# Changing a nanobody against a bacterial seryl-tRNA synthetase domain-containing protein

Target sequence: MLDIKFLRENPDVVKQNIKNKFQDRKLPLVDEVIELDKENREIKQEVQALRADRNKLSKQIGALMGQGKKEEAEEVKNRLQHLLIVLKN

Starting nanobody, the binder and first baseline, numbered sequentially: QVQLVESGGGLVQAGGSLRLSCAASGFTVNDYRMRWYRQAPGKEREWVAAIEKGEDIPYYADSVKGRFTISRDNAKNTVYLQMNSLKPEDTAVYYCNVRIRDYGGPDKRYWGQGTQVTVSA

All structures and effects here are computed, not measured, and real binding may differ.

## Mutant 1: R33K+Y59N

Binder R33 in CDR1 grazes target E46 and V86, while Y59 in CDR2 rests against target L50 and L83. Which is predicted to bind more tightly, mutant or baseline?

Result: The baseline, by far. The mutant has no reliable pose, and neither change can be singled out.

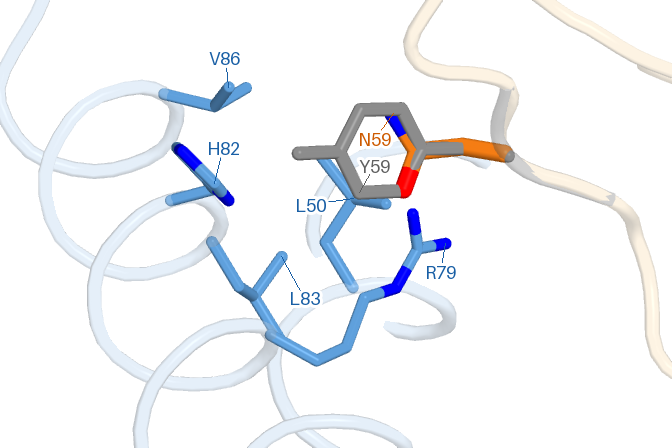
Y59N overlaid on the baseline pose near target L50 and L83, with the old side chain gray, the new one orange and target residues blue. The close-ups each come from a single predicted structure, whose polar contacts are dashed; the discussion ignores those that don't recur across predictions.

## Mutant 2: R33K+R109I

Binder R33 skims target E46 and V86; R109 in CDR3 touches target E39 and forms a salt bridge with E42. Could these changes weaken binding?

Result: Yes, a large loss is predicted, with no dependable pose. Isoleucine cannot form that bridge, though R33K may also contribute.

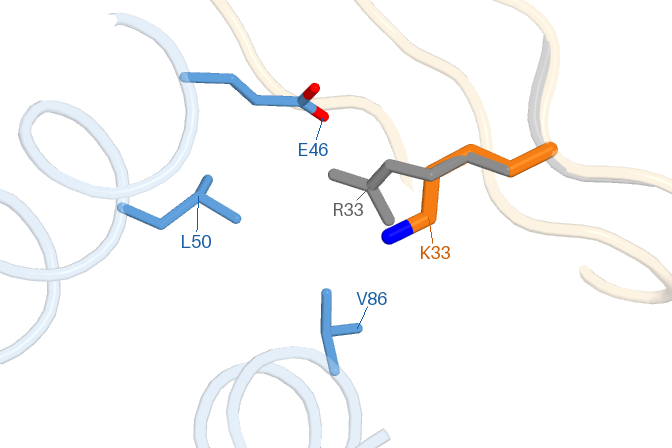
R33K overlaid on the baseline pose near target E46, L50 and V86.

## Mutant 3: P58S+R109P

The backbone of binder P58 in CDR2 hydrogen-bonds to target R79, and R109 bridges to target E42. Is this mutant a stronger or weaker binder?

Result: Weaker, as modelled, and its placement is uncertain. Losing the positive charge may matter, but the changes are not separated.

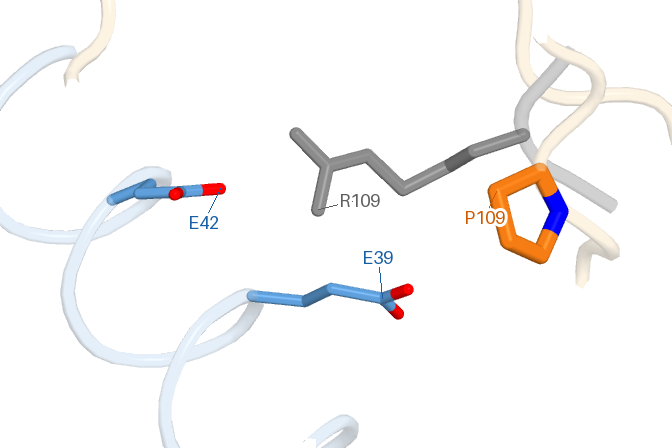
R109P beside target E39 and E42.

## Mutant 4: R109K

Binder R109 lies against the acidic target residues E39 and E42. Which should bind more tightly, the lysine mutant or the baseline?

Result: The baseline, by a wide predicted margin. No clear pose emerges although the charge is kept, so arginine's reach or broad, flat tip may matter here.

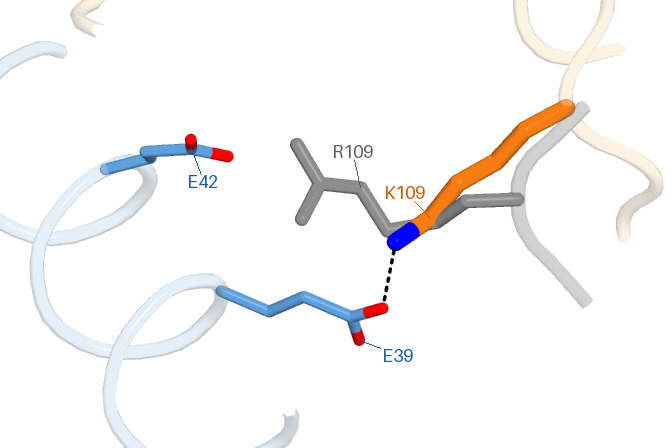
R109K beside target E39 and E42.

## Mutant 5: R109Q

Glutamine replaces the binder arginine paired with target E42. Could that weaken the interaction?

Result: Yes, predicted binding falls sharply and the pose is unresolved. A neutral amide apparently cannot stand in for arginine in this baseline.

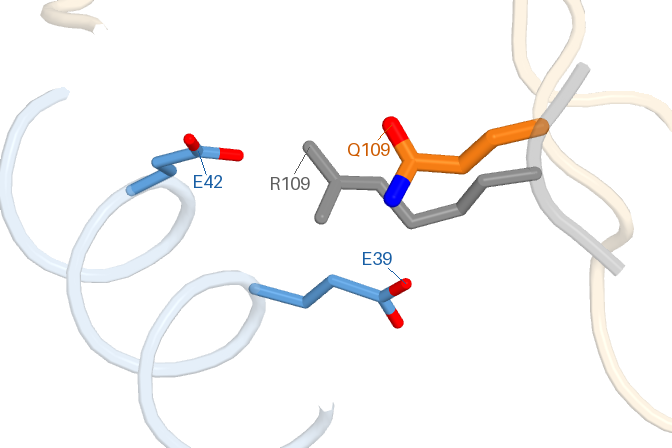
R109Q near target E39 and E42.

## Mutant 6: R109V

Valine puts a short, branched group where binder R109 meets target E39 and E42. Is binding stronger or weaker?

Result: Weaker, in the prediction, with no trustworthy pose. Valine probably offers too little to replace the arginine's contacts.

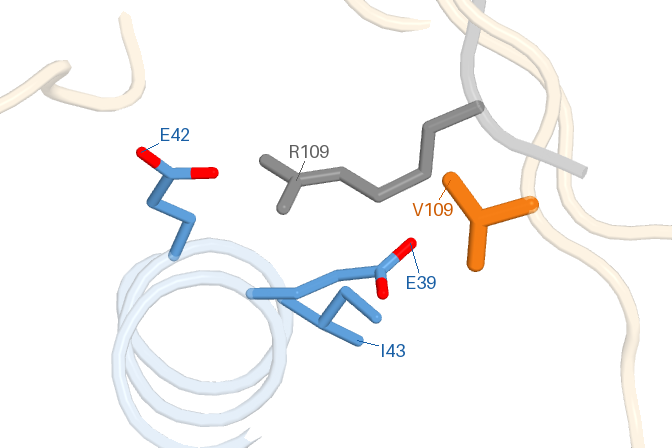
R109V near target E39, E42 and I43.

## Mutant 7: Y59N

The ring of binder Y59 leans on target L50 and L83. Which is expected to bind more tightly, mutant or baseline?

Result: Neither; they look equivalent, and the baseline stays. N59 keeps the L50 contact but loses L83, which seems dispensable. This points to R33K, or the combination, behind mutant 1's loss.

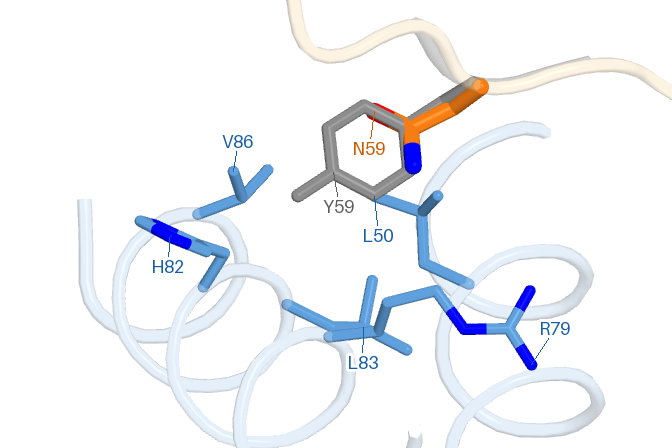
Y59N among target L50, R79, H82, L83 and V86.

## Mutant 8: R35S+R109S

Binder R35 in CDR1 forms a salt bridge with target E46, as R109 does with target E42. Could two serines weaken binding?

Result: Yes, weakening is predicted, and no convincing pose remains. Both charges facing this acidic helix are gone, so their separate shares are unknown.

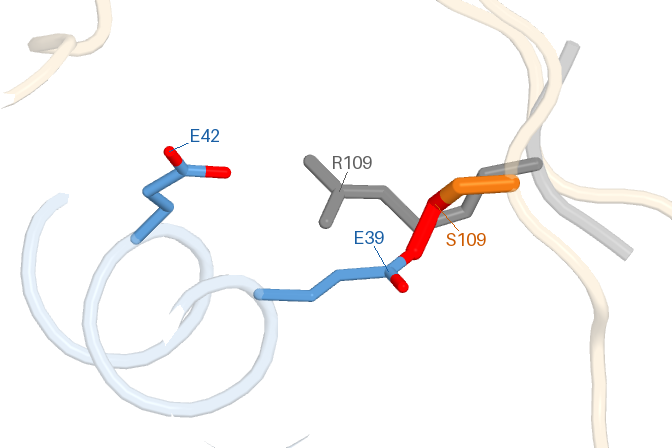
R109S beside target E39 and E42.

## Mutant 9: E52D

Binder E52 in CDR2 touches target V86. Is the shorter acid a stronger or weaker binder?

Result: Stronger, as computed, and this mutant becomes the baseline. D52 lies against target H82 and hydrogen-bonds to it, probably because the shorter chain positions its carboxylate better. Binder R109 trades target E39 for I43, and R45 gains a backbone hydrogen bond with target Q45.

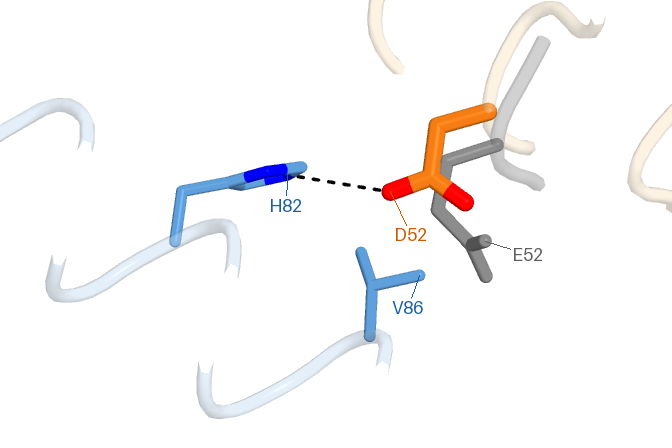
E52D beside target H82 and V86.

## Mutant 10: G54N+I57V

In binder CDR2, G54 has no lasting target contact and I57 rests on target H82. Which should bind more tightly, mutant or baseline?

Result: Neither; the predictions are similar, so the baseline stays. V57 still reaches H82, suggesting a smaller hydrophobic group suffices, while N54 finds no steady partner. Binder R45 loses its backbone bond with target Q45.

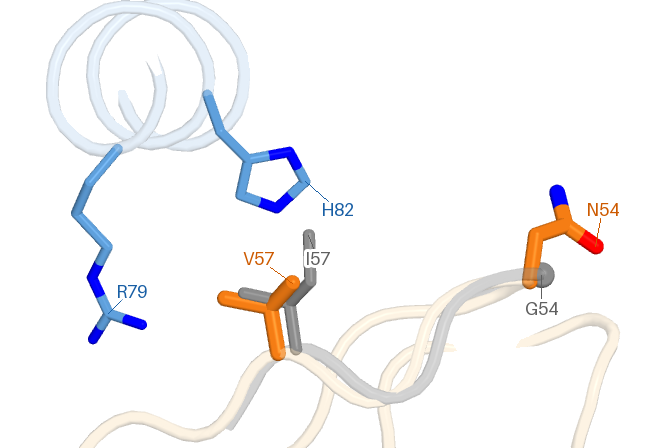
G54N+I57V near target R79 and H82.

## Mutant 11: P58V+R109Y

Binder P58 bonds through its backbone to target R79; R109 bridges to target E42 and touches I43. Could these changes weaken binding?

Result: Unlikely; predicted binding is similar, and the baseline stays. V58 keeps the backbone bond and Y109 keeps I43. Binder R109 and R33 no longer supply their salt bridges, but W111 gains a hydrogen bond to target E39, R45 a backbone bond with target E42, and E44 a contact with target K38. These may compensate, so arginine at 109 is not always required.

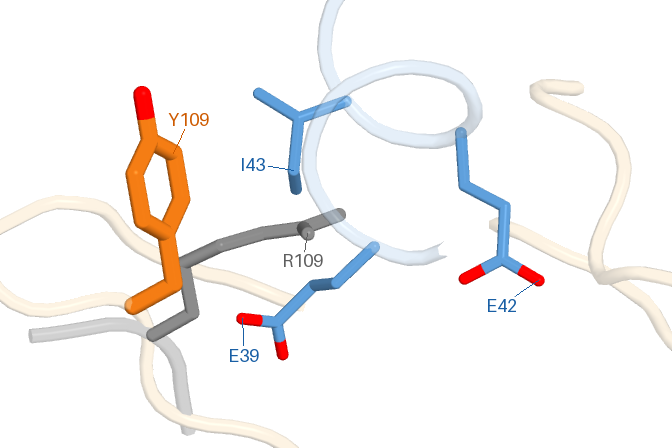
R109Y near target E39, E42 and I43.

## Mutant 12: R33I+A50Y

In this baseline, binder R33 forms a salt bridge with target E46, which A50 in CDR2 only brushes. Is the mutant stronger or weaker?

Result: Weaker, as predicted. Y50 reaches target V86 and binder Y59 bonds to the backbone of target L83, but I33 makes no steady contact and binder R45 loses its bond with target Q45. Lost charge near E46 or tyrosine's bulk could be responsible.

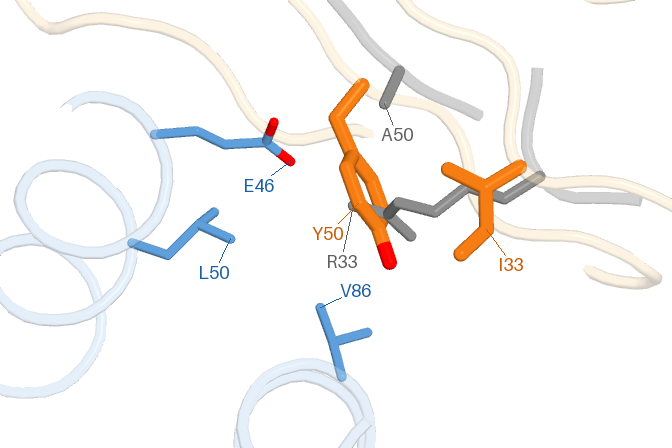
R33I+A50Y near target E46, L50 and V86.

## Mutant 13: P58A

Binder P58 contacts target R79 through its backbone. Which is predicted to bind more tightly, mutant or baseline?

Result: Neither, so the baseline stays. A58 keeps that hydrogen bond, which evidently needs no proline ring. Binder R45's bond with target Q45 disappears at little apparent cost.

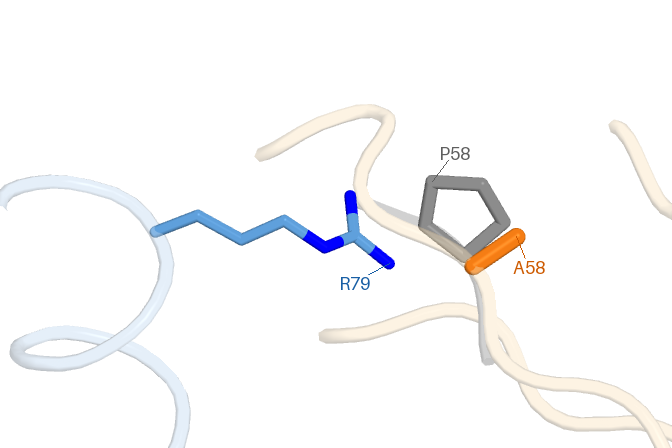
P58A beside target R79.

## Mutant 14: D52W+I57V

Binder D52 hydrogen-bonds to target H82, and I57 lies against the same histidine. Could these changes weaken the interaction?

Result: Unlikely; modelled binding stays level, and the baseline is kept. Both new residues touch H82, and W52 hydrogen-bonds to it while reaching target V86 and N89. Binder R33 also bonds to the V86 backbone. The added contacts bring no evident gain.

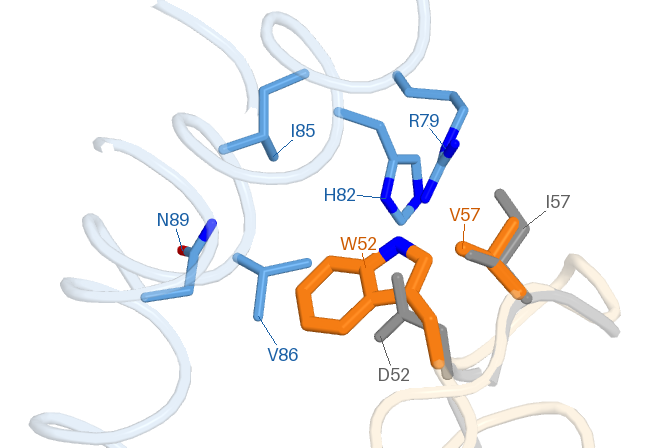
D52W+I57V near target H82, V86 and N89.

## Mutant 15: R33K+E55Y

Binder R33 bridges to target E46, while E55 in CDR2 hardly reaches target H82. Is the mutant stronger or weaker?

Result: Stronger, in the prediction, and it becomes the baseline. Y55 settles against target H82 and I85, whereas K33 only grazes E46 and V86. An aromatic ring plausibly suits this partly hydrophobic patch, though neither change is tested alone.

The framework shifts too. Binder R45 gains a salt bridge with target E35 and nears the like-charged K38, which binder E44 now touches. Binder R45 and W47 lose their backbone bonds with target Q45.

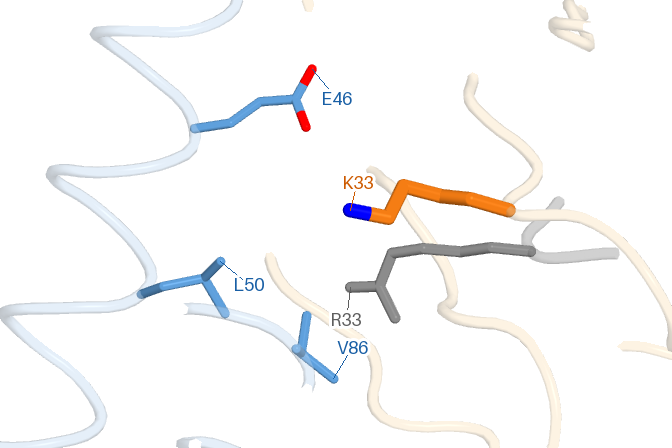
R33K near target E46, L50 and V86.

## Mutant 16: G54N+P58A

Binder G54 makes no steady contact, and P58 now just skims target D53. Which should bind more tightly, mutant or baseline?

Result: The mutant is predicted to, and becomes the baseline. N54 touches target I85, while A58 still only skims D53. Both changes appeared in earlier mutants without benefit, so the gain may depend on their pairing or on neighbouring binder Y55.

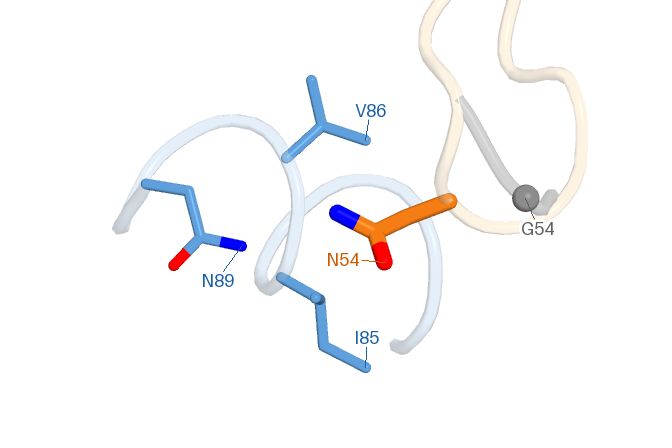
G54N near target I85, V86 and N89.

## Mutant 17: Y55V+G104Y

Binder Y55 covers target H82 and I85; G104 in CDR3 has no regular partner. Could these changes weaken binding?

Result: Yes, a loss is predicted. Neither new residue holds a target contact, and binder N54 loses I85. Valine is probably too short for this patch, though G104Y may contribute.

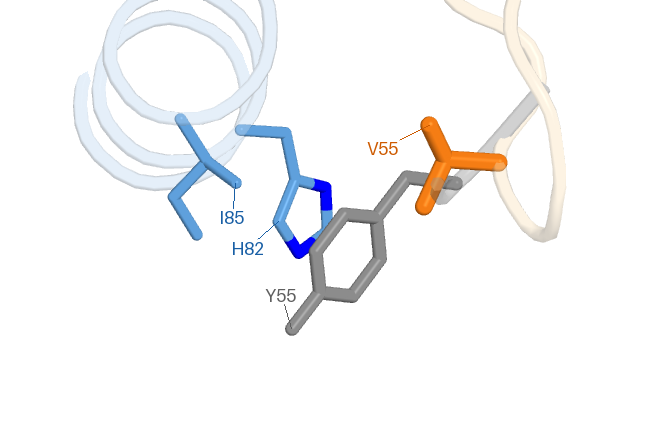
Y55V near target H82 and I85.

## Mutant 18: A58L+Y59W

Binder A58 brushes target D53, while Y59 now hydrogen-bonds to target E46 and rests against it and L50. Is the mutant stronger or weaker?

Result: Weaker, as computed. L58 still only brushes D53. W59 bonds to the E46 backbone and spreads onto target A49 and V86, and binder K33 gains a bridge to E46. However, binder N54 loses target I85 and E44 loses target K38, so the added bulk may displace the binder.

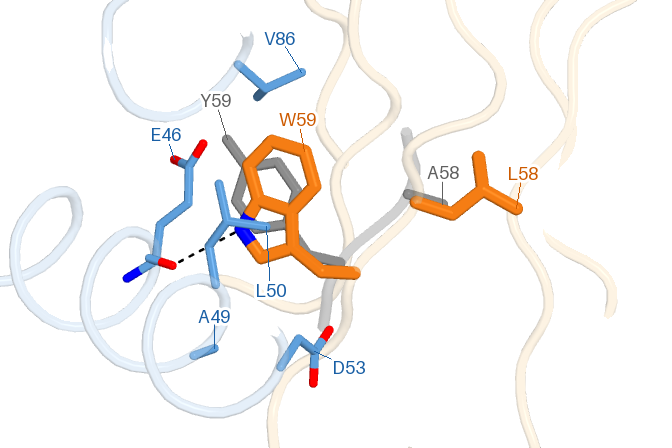
A58L+Y59W among target E46, A49, L50, D53 and V86.

## What this target wants

The best design is mutant 16, carrying R33K+E52D+G54N+E55Y+P58A. It is predicted to bind far better than the start, with moderate confidence in its interface.

Final sequence: QVQLVESGGGLVQAGGSLRLSCAASGFTVNDYKMRWYRQAPGKEREWVAAIDKNYDIAYYADSVKGRFTISRDNAKNTVYLQMNSLKPEDTAVYYCNVRIRDYGGPDKRYWGQGTQVTVSA

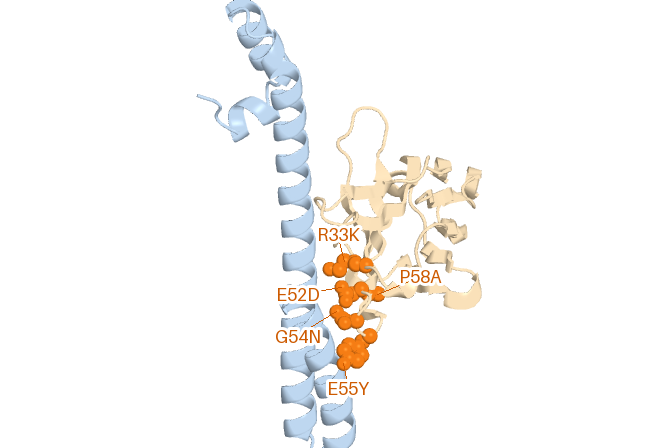
The final complex, with the target pale blue, the binder pale orange and side chains differing from the start as orange spheres.

The predictions favor positive side chains along the target's acidic helix. Binder R35 pairs with target E46, R45 with E35 and E42, R99 with E39, and R109 with E35 and E39. On either side, binder E44 pairs with target R41, and K65 with target D53. Binder aromatics Y37, W47 and Y59 line the stretch from target E42 to L50. Many of these positions were never varied, so their roles are inferred from contacts.

Against target H82, L83, I85 and V86, the predictions favor a close-fitting CDR2: a short acid at 52, asparagine at 54, tyrosine at 55 and a branched hydrophobic residue at 57.

They argue against replacing binder R109 without compensating contacts, even with lysine. Mutants that shrink Y55, put tyrosine at 50 or enlarge 58 and 59 together also bind less well as modelled, though each involves paired changes. Extra contacts alone do not ensure better predicted binding.